# A minibinder against a Clostridiaceae nucleotidyltransferase

The target is a nucleotidyltransferase from Clostridiaceae, or possibly one domain of it.

Target sequence: MIKFGKVDFSKIINNFPKLKNVFSSYGDKIIVAYLFGSCHTKKITPLSDIDFAVLFDYSLTKEEMQKLEQEIFLKITDVLKTDEIDFVILNNAPLSMKYGVIKNKEIIYYSNKLKVVDFESSIVTRYLDFKPIRDEINNEFLRKMIGG

Starting binder: MSKEFIRKVAKVVNKVLEVLDDDDSDDDDDFFVMPKAISEFAEIAESSNKEERKALREALRLLYSKYVEKEERR

Co-folded model of the target and the binder:
Amino acid sequence: MIKFGKVDFSKIINNFPKLKNVFSSYGDKIIVAYLFGSCHTKKITPLSDIDFAVLFDYSLTKEEMQKLEQEIFLKITDVLKTDEIDFVILNNAPLSMKYGVIKNKEIIYYSNKLKVVDFESSIVTRYLDFKPIRDEINNEFLRKMIGG
Amino acid sequence: MSKEFIRKVAKVVNKVLEVLDDDDSDDDDDFFVMPKAISEFAEIAESSNKEERKALREALRLLYSKYVEKEERR
Repeated sequence: MIKFGKVDFSKIINNFPKLKNVFSSYGDKIIVAYLFGSCHTKKITPLSDIDFAVLFDYSLTKEEMQKLEQEIFLKITDVLKTDEIDFVILNNAPLSMKYGVIKNKEIIYYSNKLKVVDFESSIVTRYLDFKPIRDEINNEFLRKMIGG
Repeated sequence: MSKEFIRKVAKVVNKVLEVLDDDDSDDDDDFFVMPKAISEFAEIAESSNKEERKALREALRLLYSKYVEKEERR
């Protein structure tokens, strides 16, 4: 039986410094770049997508970020010899996506330590604010059902 | 609050403070302890109740303040 896979993940591990160099070439336009999901744990299977997430500098427009994403995507596919990758622009991602990324990630590159810590801490703070609202709605539903 | 929650948060806080209160730690040690701690707090937050959320908020604020204070002294 011929085994089909999306990518040879040993190449990803061996080319990790080249991946870092791709992101670092953009300097302070990239605040931080992450590897997240199953790939950062080195539990790579032939069917796993490789998940990258990038937070661009806040001064960049949506159009500039999209252009940079396209450039970075092509460079990453050249390094890895595959286009079976997912790429997330964090700047406009929903909170649930941001939270999922920072919960289980590896930092590939960063340009500004304080901006990274600030970004990540704000995500947890926002999650903690959202969770009480969800819990309160659930508790009110239960009170109405019990009260009758 | 559960004893397990207190243990998990205290472990994270103590590890970070050991690094940040160490005058001999370098800039990279000080930085990388923070993203790791924040990931651990995010995981703990998923199952947190009202009291635990308050405690997590205060712990995060403490660690953030300590990190910023140390960065400003560099």

Every structure and outcome here is a computed prediction, with no measured affinity behind it.

## Helix 2 and the adjoining part of helix 3

The first variant is D27E/F31W, both in the binder's helix 2. D27 only grazes target K113, while F31 nestles among target I107, Y110, K113, V116 and V117. Predicted affinity is lower than for the starting design. E27 makes a salt bridge with K113 and W31 keeps the same neighbours, but binder F32 loses target Y110. The larger ring may disturb the local fit, though either swap could be responsible.

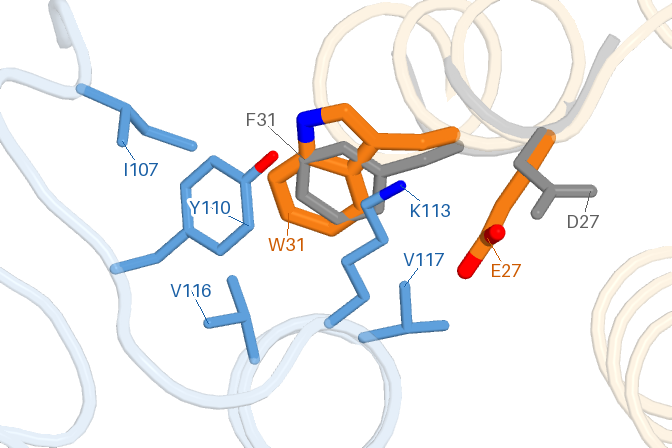
D27E/F31W beside target I107, Y110, K113, V116 and V117, with old side chains gray, new ones orange and target residues blue. Each close-up shows one of several predicted models, with close polar atoms joined by dashes; the discussion ignores those that don't recur across predictions.

Next comes E46D/R53L. Binder E46 lies against target Y99 and K103, pairing with the lysine. R53, in helix 3, lies along target L128, K131 and P132 and bridges to D135, though near K131's like charge. This variant is inferior by the score. D46 keeps only the salt bridge, L53 reaches only K131 and P132, and binder R57 lets go of L128. The shorter side chains probably cover this patch less well.

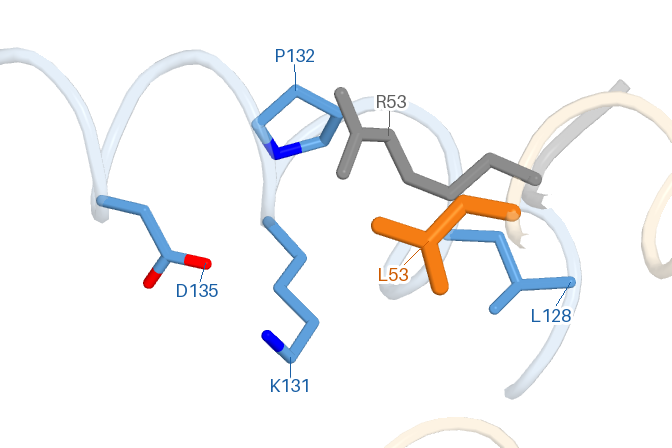
R53L with target L128, K131, P132 and D135.

A42P changes a binder alanine that touches target Y99 and K103 and hydrogen-bonds to Y99 through its backbone. Predicted affinity is far lower, and the binder finds no reliable placement. Proline lacks an amide hydrogen and likely distorts helix 2 where it meets the target.

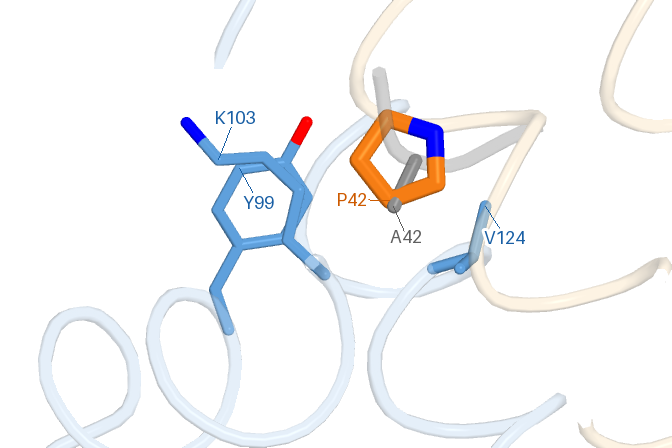
A42P laid onto the earlier pose, near target Y99, K103 and V124.

D27S alters only the binder aspartate that skims target K113. The variant is superior by the score and becomes the current lead. S27 hydrogen-bonds to K113, so a short hydroxyl seems better placed here than the carboxylate.

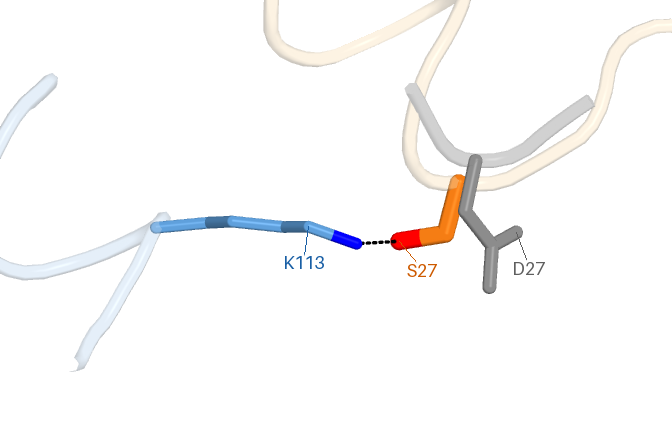
D27S beside target K113.

In F32M/P35K, binder F32 starts out against target Y110, while P35 touches target I107 and has a backbone hydrogen bond to K105. Predicted affinity falls far below the lead's. M32 makes no lasting contact, K35 keeps only I107, and the binder shifts, bringing its first helix against target F141 and M145. Losing the ring and putting a positive charge near K105 could each unsettle the pose.

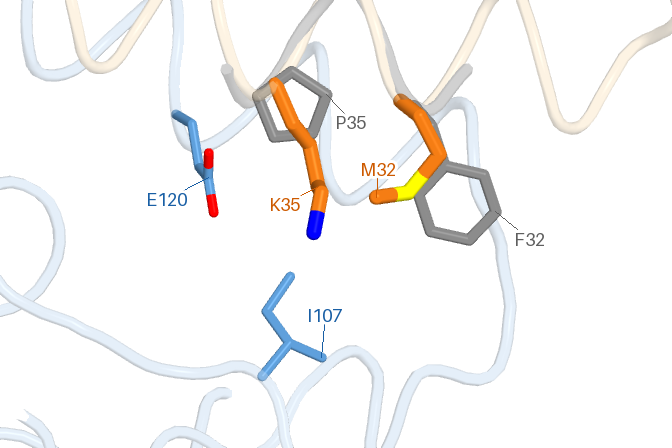
F32M/P35K with target I107 and E120, the old binder laid onto the new pose.

## The tyrosines of helix 3

Binder Y67 covers target L114 and V117, and the next swap is Y67H. By the score it is far inferior, with no dependable pose. Histidine is smaller and more polar, presumably a poor cover for two aliphatic side chains.

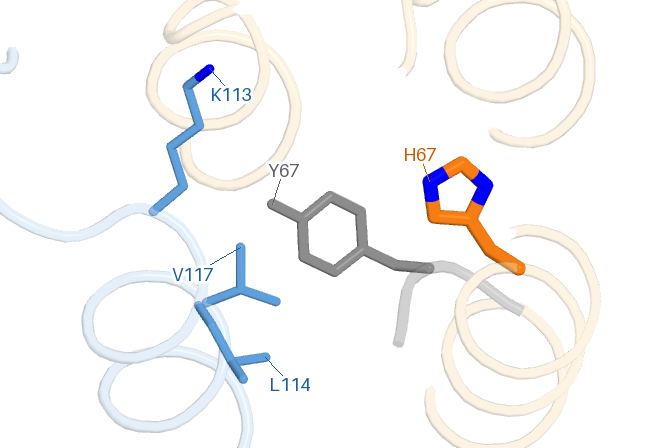
Y67H laid onto the earlier pose, near target K113, L114 and V117.

One turn earlier, Y64K replaces a binder tyrosine that rests on target V117 and D118 and hydrogen-bonds to the aspartate. Predicted affinity is about the same, and the lead stands. K64 gives up V117 but forms a salt bridge with D118, apparently an even trade.

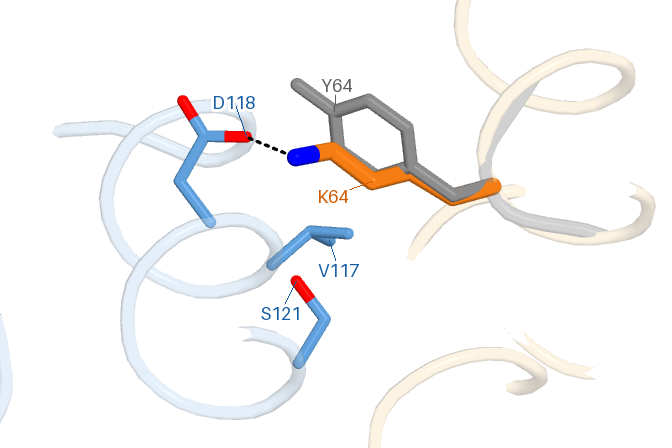
Y64K with target V117, D118 and S121, the old binder laid onto the new pose.

## Along the face of helix 2

A42M returns to the binder alanine set against target Y99 and K103. It is inferior by the score. M42 also reaches target I102 and V124, but its backbone bond to Y99 goes, as does the bond from binder S39 to the I102 backbone. The added bulk probably holds the helix away from its polar partners.

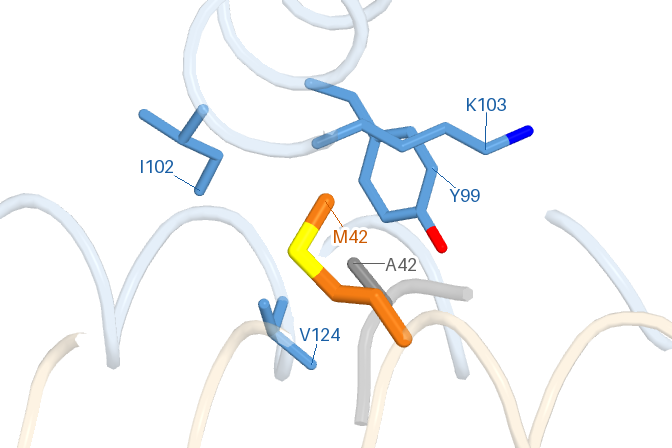
A42M among target Y99, I102, K103 and V124.

P35V/E46T replaces the binder proline next to target K105 and I107, and the glutamate that contacts Y99 and pairs with K103. The score is essentially level, and neither swap is kept. V35 retains I107 without the K105 bond, while T46 trades its old contacts for a backbone hydrogen bond to target K131. Gains and losses may cancel, but neither proline nor glutamate looks indispensable.

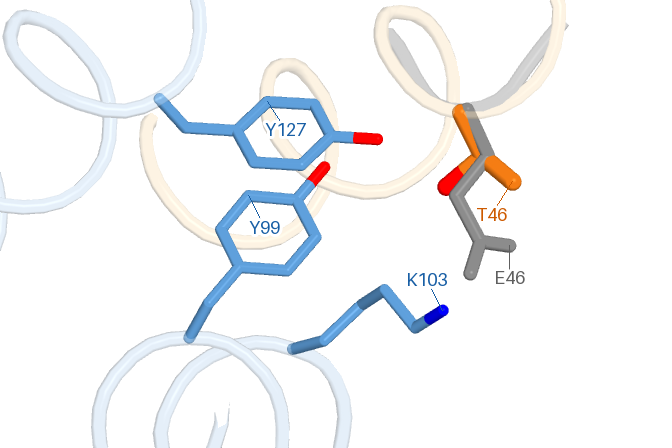
E46T near target Y99, K103 and Y127.

A42V puts a branched side chain on the binder where alanine meets target Y99 and K103. Predicted affinity is much lower. V42 touches both but lacks the backbone bond to Y99, and binder I38 loses target S121. Branching so near the backbone likely crowds the site and suits a helix poorly. With proline and methionine, this suggests a place for alanine.

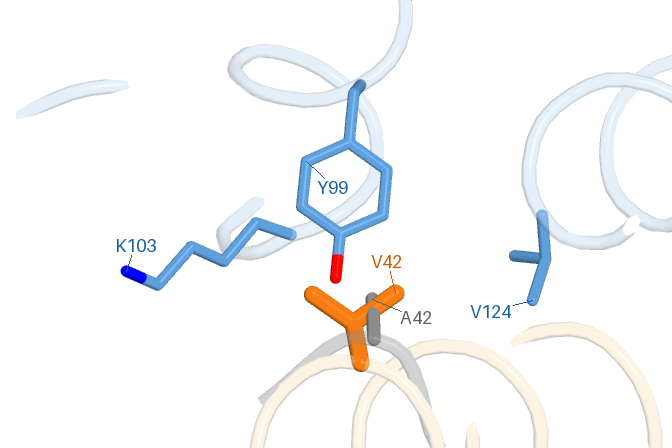
A42V with target Y99, K103 and V124.

F31M swaps the binder ring seated among target I107, Y110, K113, V116 and V117. The result is far inferior by the score, and no trustworthy pose emerges. Methionine is hydrophobic too, so the ring's flat, rigid shape may be what suits this patch.

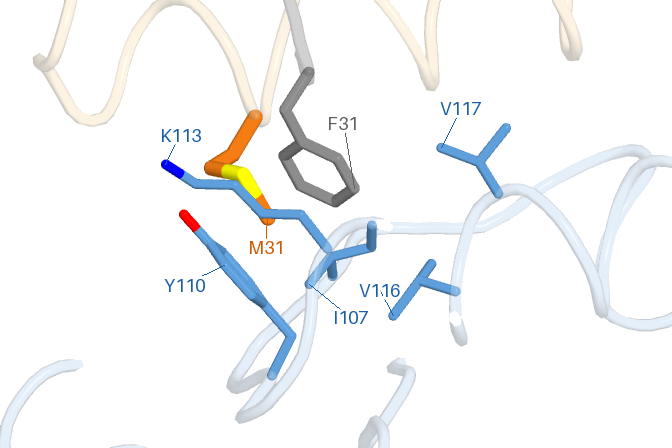
F31M laid onto the earlier pose, among target I107, Y110, K113, V116 and V117.

With P35S, the binder exchanges the proline that touches target I107 and bonds through its backbone to K105. Predicted affinity is higher, making this the current lead. S35 leaves I107 but keeps the backbone bond and adds hydrogen bonds to target K105 and E120. A hydroxyl can both donate and accept, which probably suits these opposite charges. Neither valine nor lysine made those bonds.

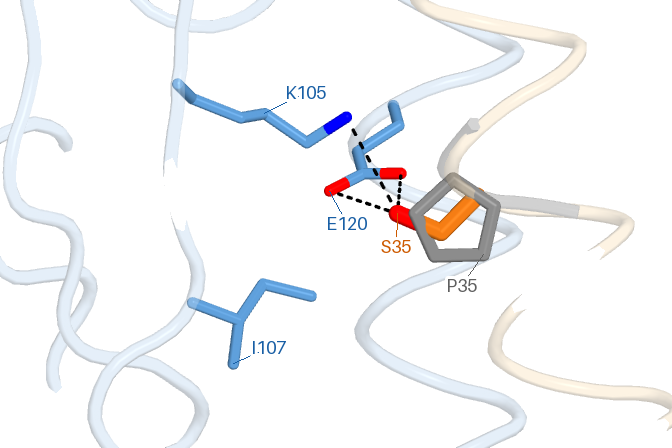
P35S with target K105, I107 and E120.

I38N changes a binder isoleucine lying against target E120 and S121. The score hardly moves, so isoleucine stays. N38 still touches both and now hydrogen-bonds to them. Those bonds may only repay the cost of taking a polar group out of water.

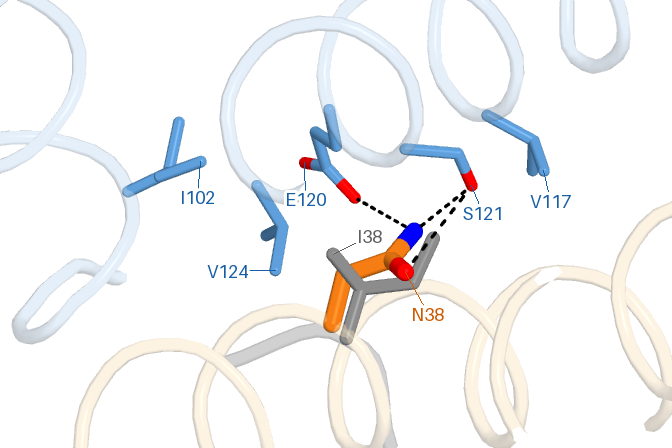
I38N among target I102, V117, E120, S121 and V124.

I6F/E43R combines two binder positions: I6, in helix 1, has no regular target contact, and E43 just brushes target Y99 and K103. The variant is superior by the score, and both swaps enter the lead. F6 remains off the interface, while R43 lies along K103 and hydrogen-bonds to its backbone and to target N104. Arginine's reach and multiple donors offer a plausible explanation, but neither swap is tested alone.

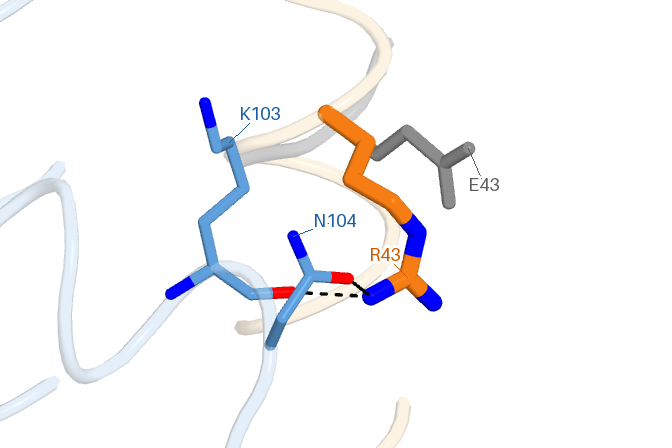
E43R beside target K103 and N104.

Binder F41 makes only glancing contact with target V124, and F41L trims it. Predicted affinity is practically unchanged, and the swap is not kept. L41 has no consistent target contact, so the position seems peripheral.

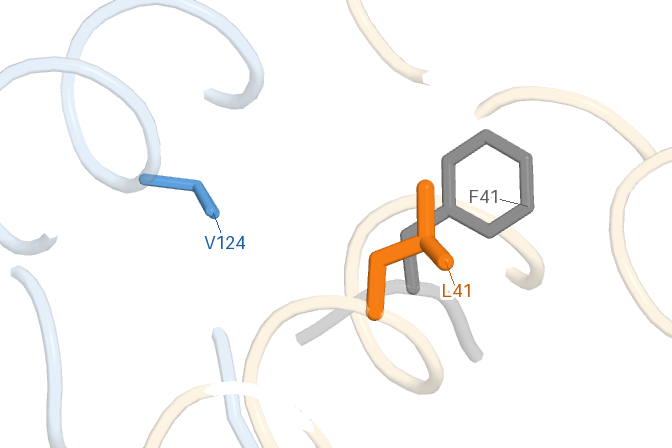
F41L near target V124.

## Charged and aromatic contacts on both helices

In D28F/R43Y, two charged binder residues become aromatic. D28 hydrogen-bonds to target Y110 and pairs with K113, while R43 bonds to target K103 and N104. Predicted affinity is lower. F28 scarcely reaches its partners, and Y43 merely leans on K103. Binder S27 also loses its bond to K113, and F32 leaves target I107 and Y110. The rings apparently cannot replace the polar links, though the cost cannot be divided between them.

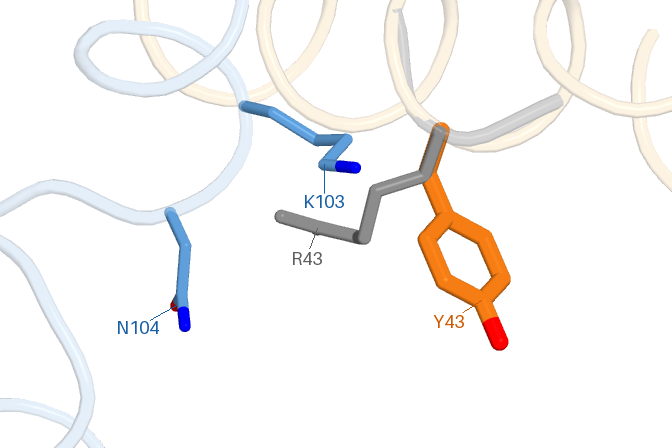
R43Y beside target K103 and N104.

F31A/R57S shortens the binder ring in the target patch around I107, Y110 and V117, along with an arginine that contacts target L128, bonds to its backbone and pairs with D129. It is inferior by the score. A31 touches only target K113, S57 merely rests on L128, and binder F32 again loses its contacts. Both truncations plausibly contribute. The contacts do not explain why the penalty is milder than for F31M in an earlier lead.

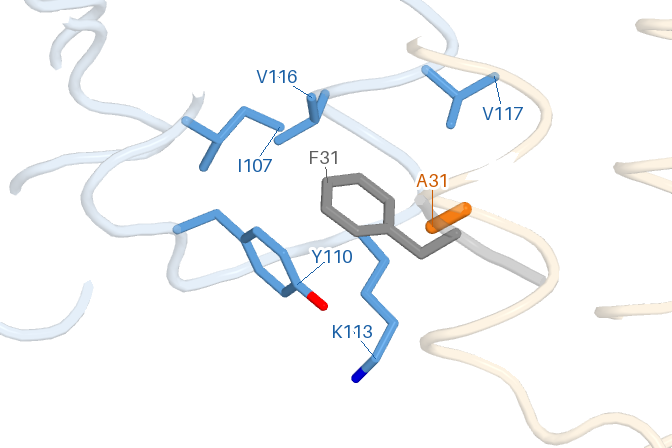
F31A among target I107, Y110, K113, V116 and V117.

Y64K is now made in the current lead, where the binder tyrosine still touches target V117 and hydrogen-bonds to D118. Predicted affinity is once more about equal, and tyrosine stays. K64 again pairs with D118, while binder R43 loses its bond to target N104. Either side chain seems an adequate partner for the aspartate.

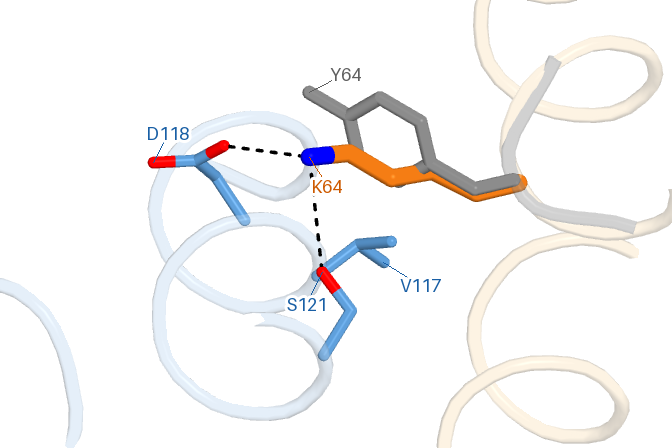
Y64K with target V117, D118 and S121.

## The interface as a whole

The best design carries I6F/D27S/P35S/E43R. Its predicted affinity is far higher than the starting binder's, and its interface is modelled with confidence.

Final binder: MSKEFFRKVAKVVNKVLEVLDDDDSDSDDDFFVMSKAISEFARIAESSNKEERKALREALRLLYSKYVEKEERR

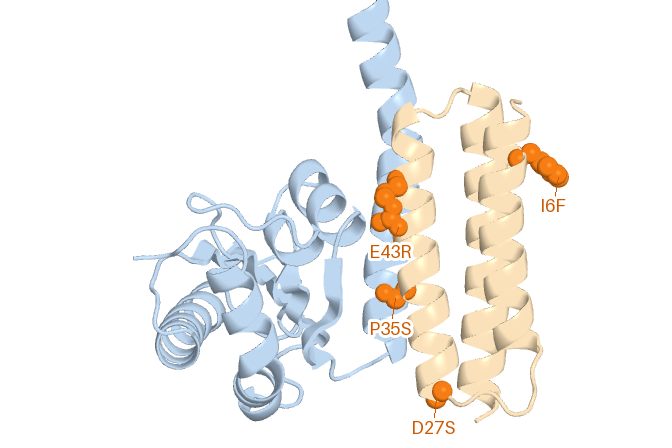
The final complex, target pale blue and binder pale orange, with side chains that differ from the start as orange spheres.

The predictions favor aromatic cover for the target's hydrophobic surface: binder F31 among I107, Y110, V116 and V117, and binder Y67 on V117. Methionine at 31 and histidine at 67 are swaps to avoid. Where helix 2 meets target Y99 and K103, they favor alanine at binder position 42 over anything bulkier, branched or helix-breaking.

Around these sites, the predictions favor well-placed polar groups, notably binder S27 for target K113 and binder S35 for target K105 and E120. On evidence from paired swaps only, they also favor keeping the binder's F32 ring, D28 by target Y110 and K113, R43 by K103 and N104, and the long R53 and R57 around L128. Binder positions 38, 41 and 64 accept the alternatives tried without predicted gain. Extra contacts alone are a poor guide, especially when they displace the hydrogen bonds along helix 2.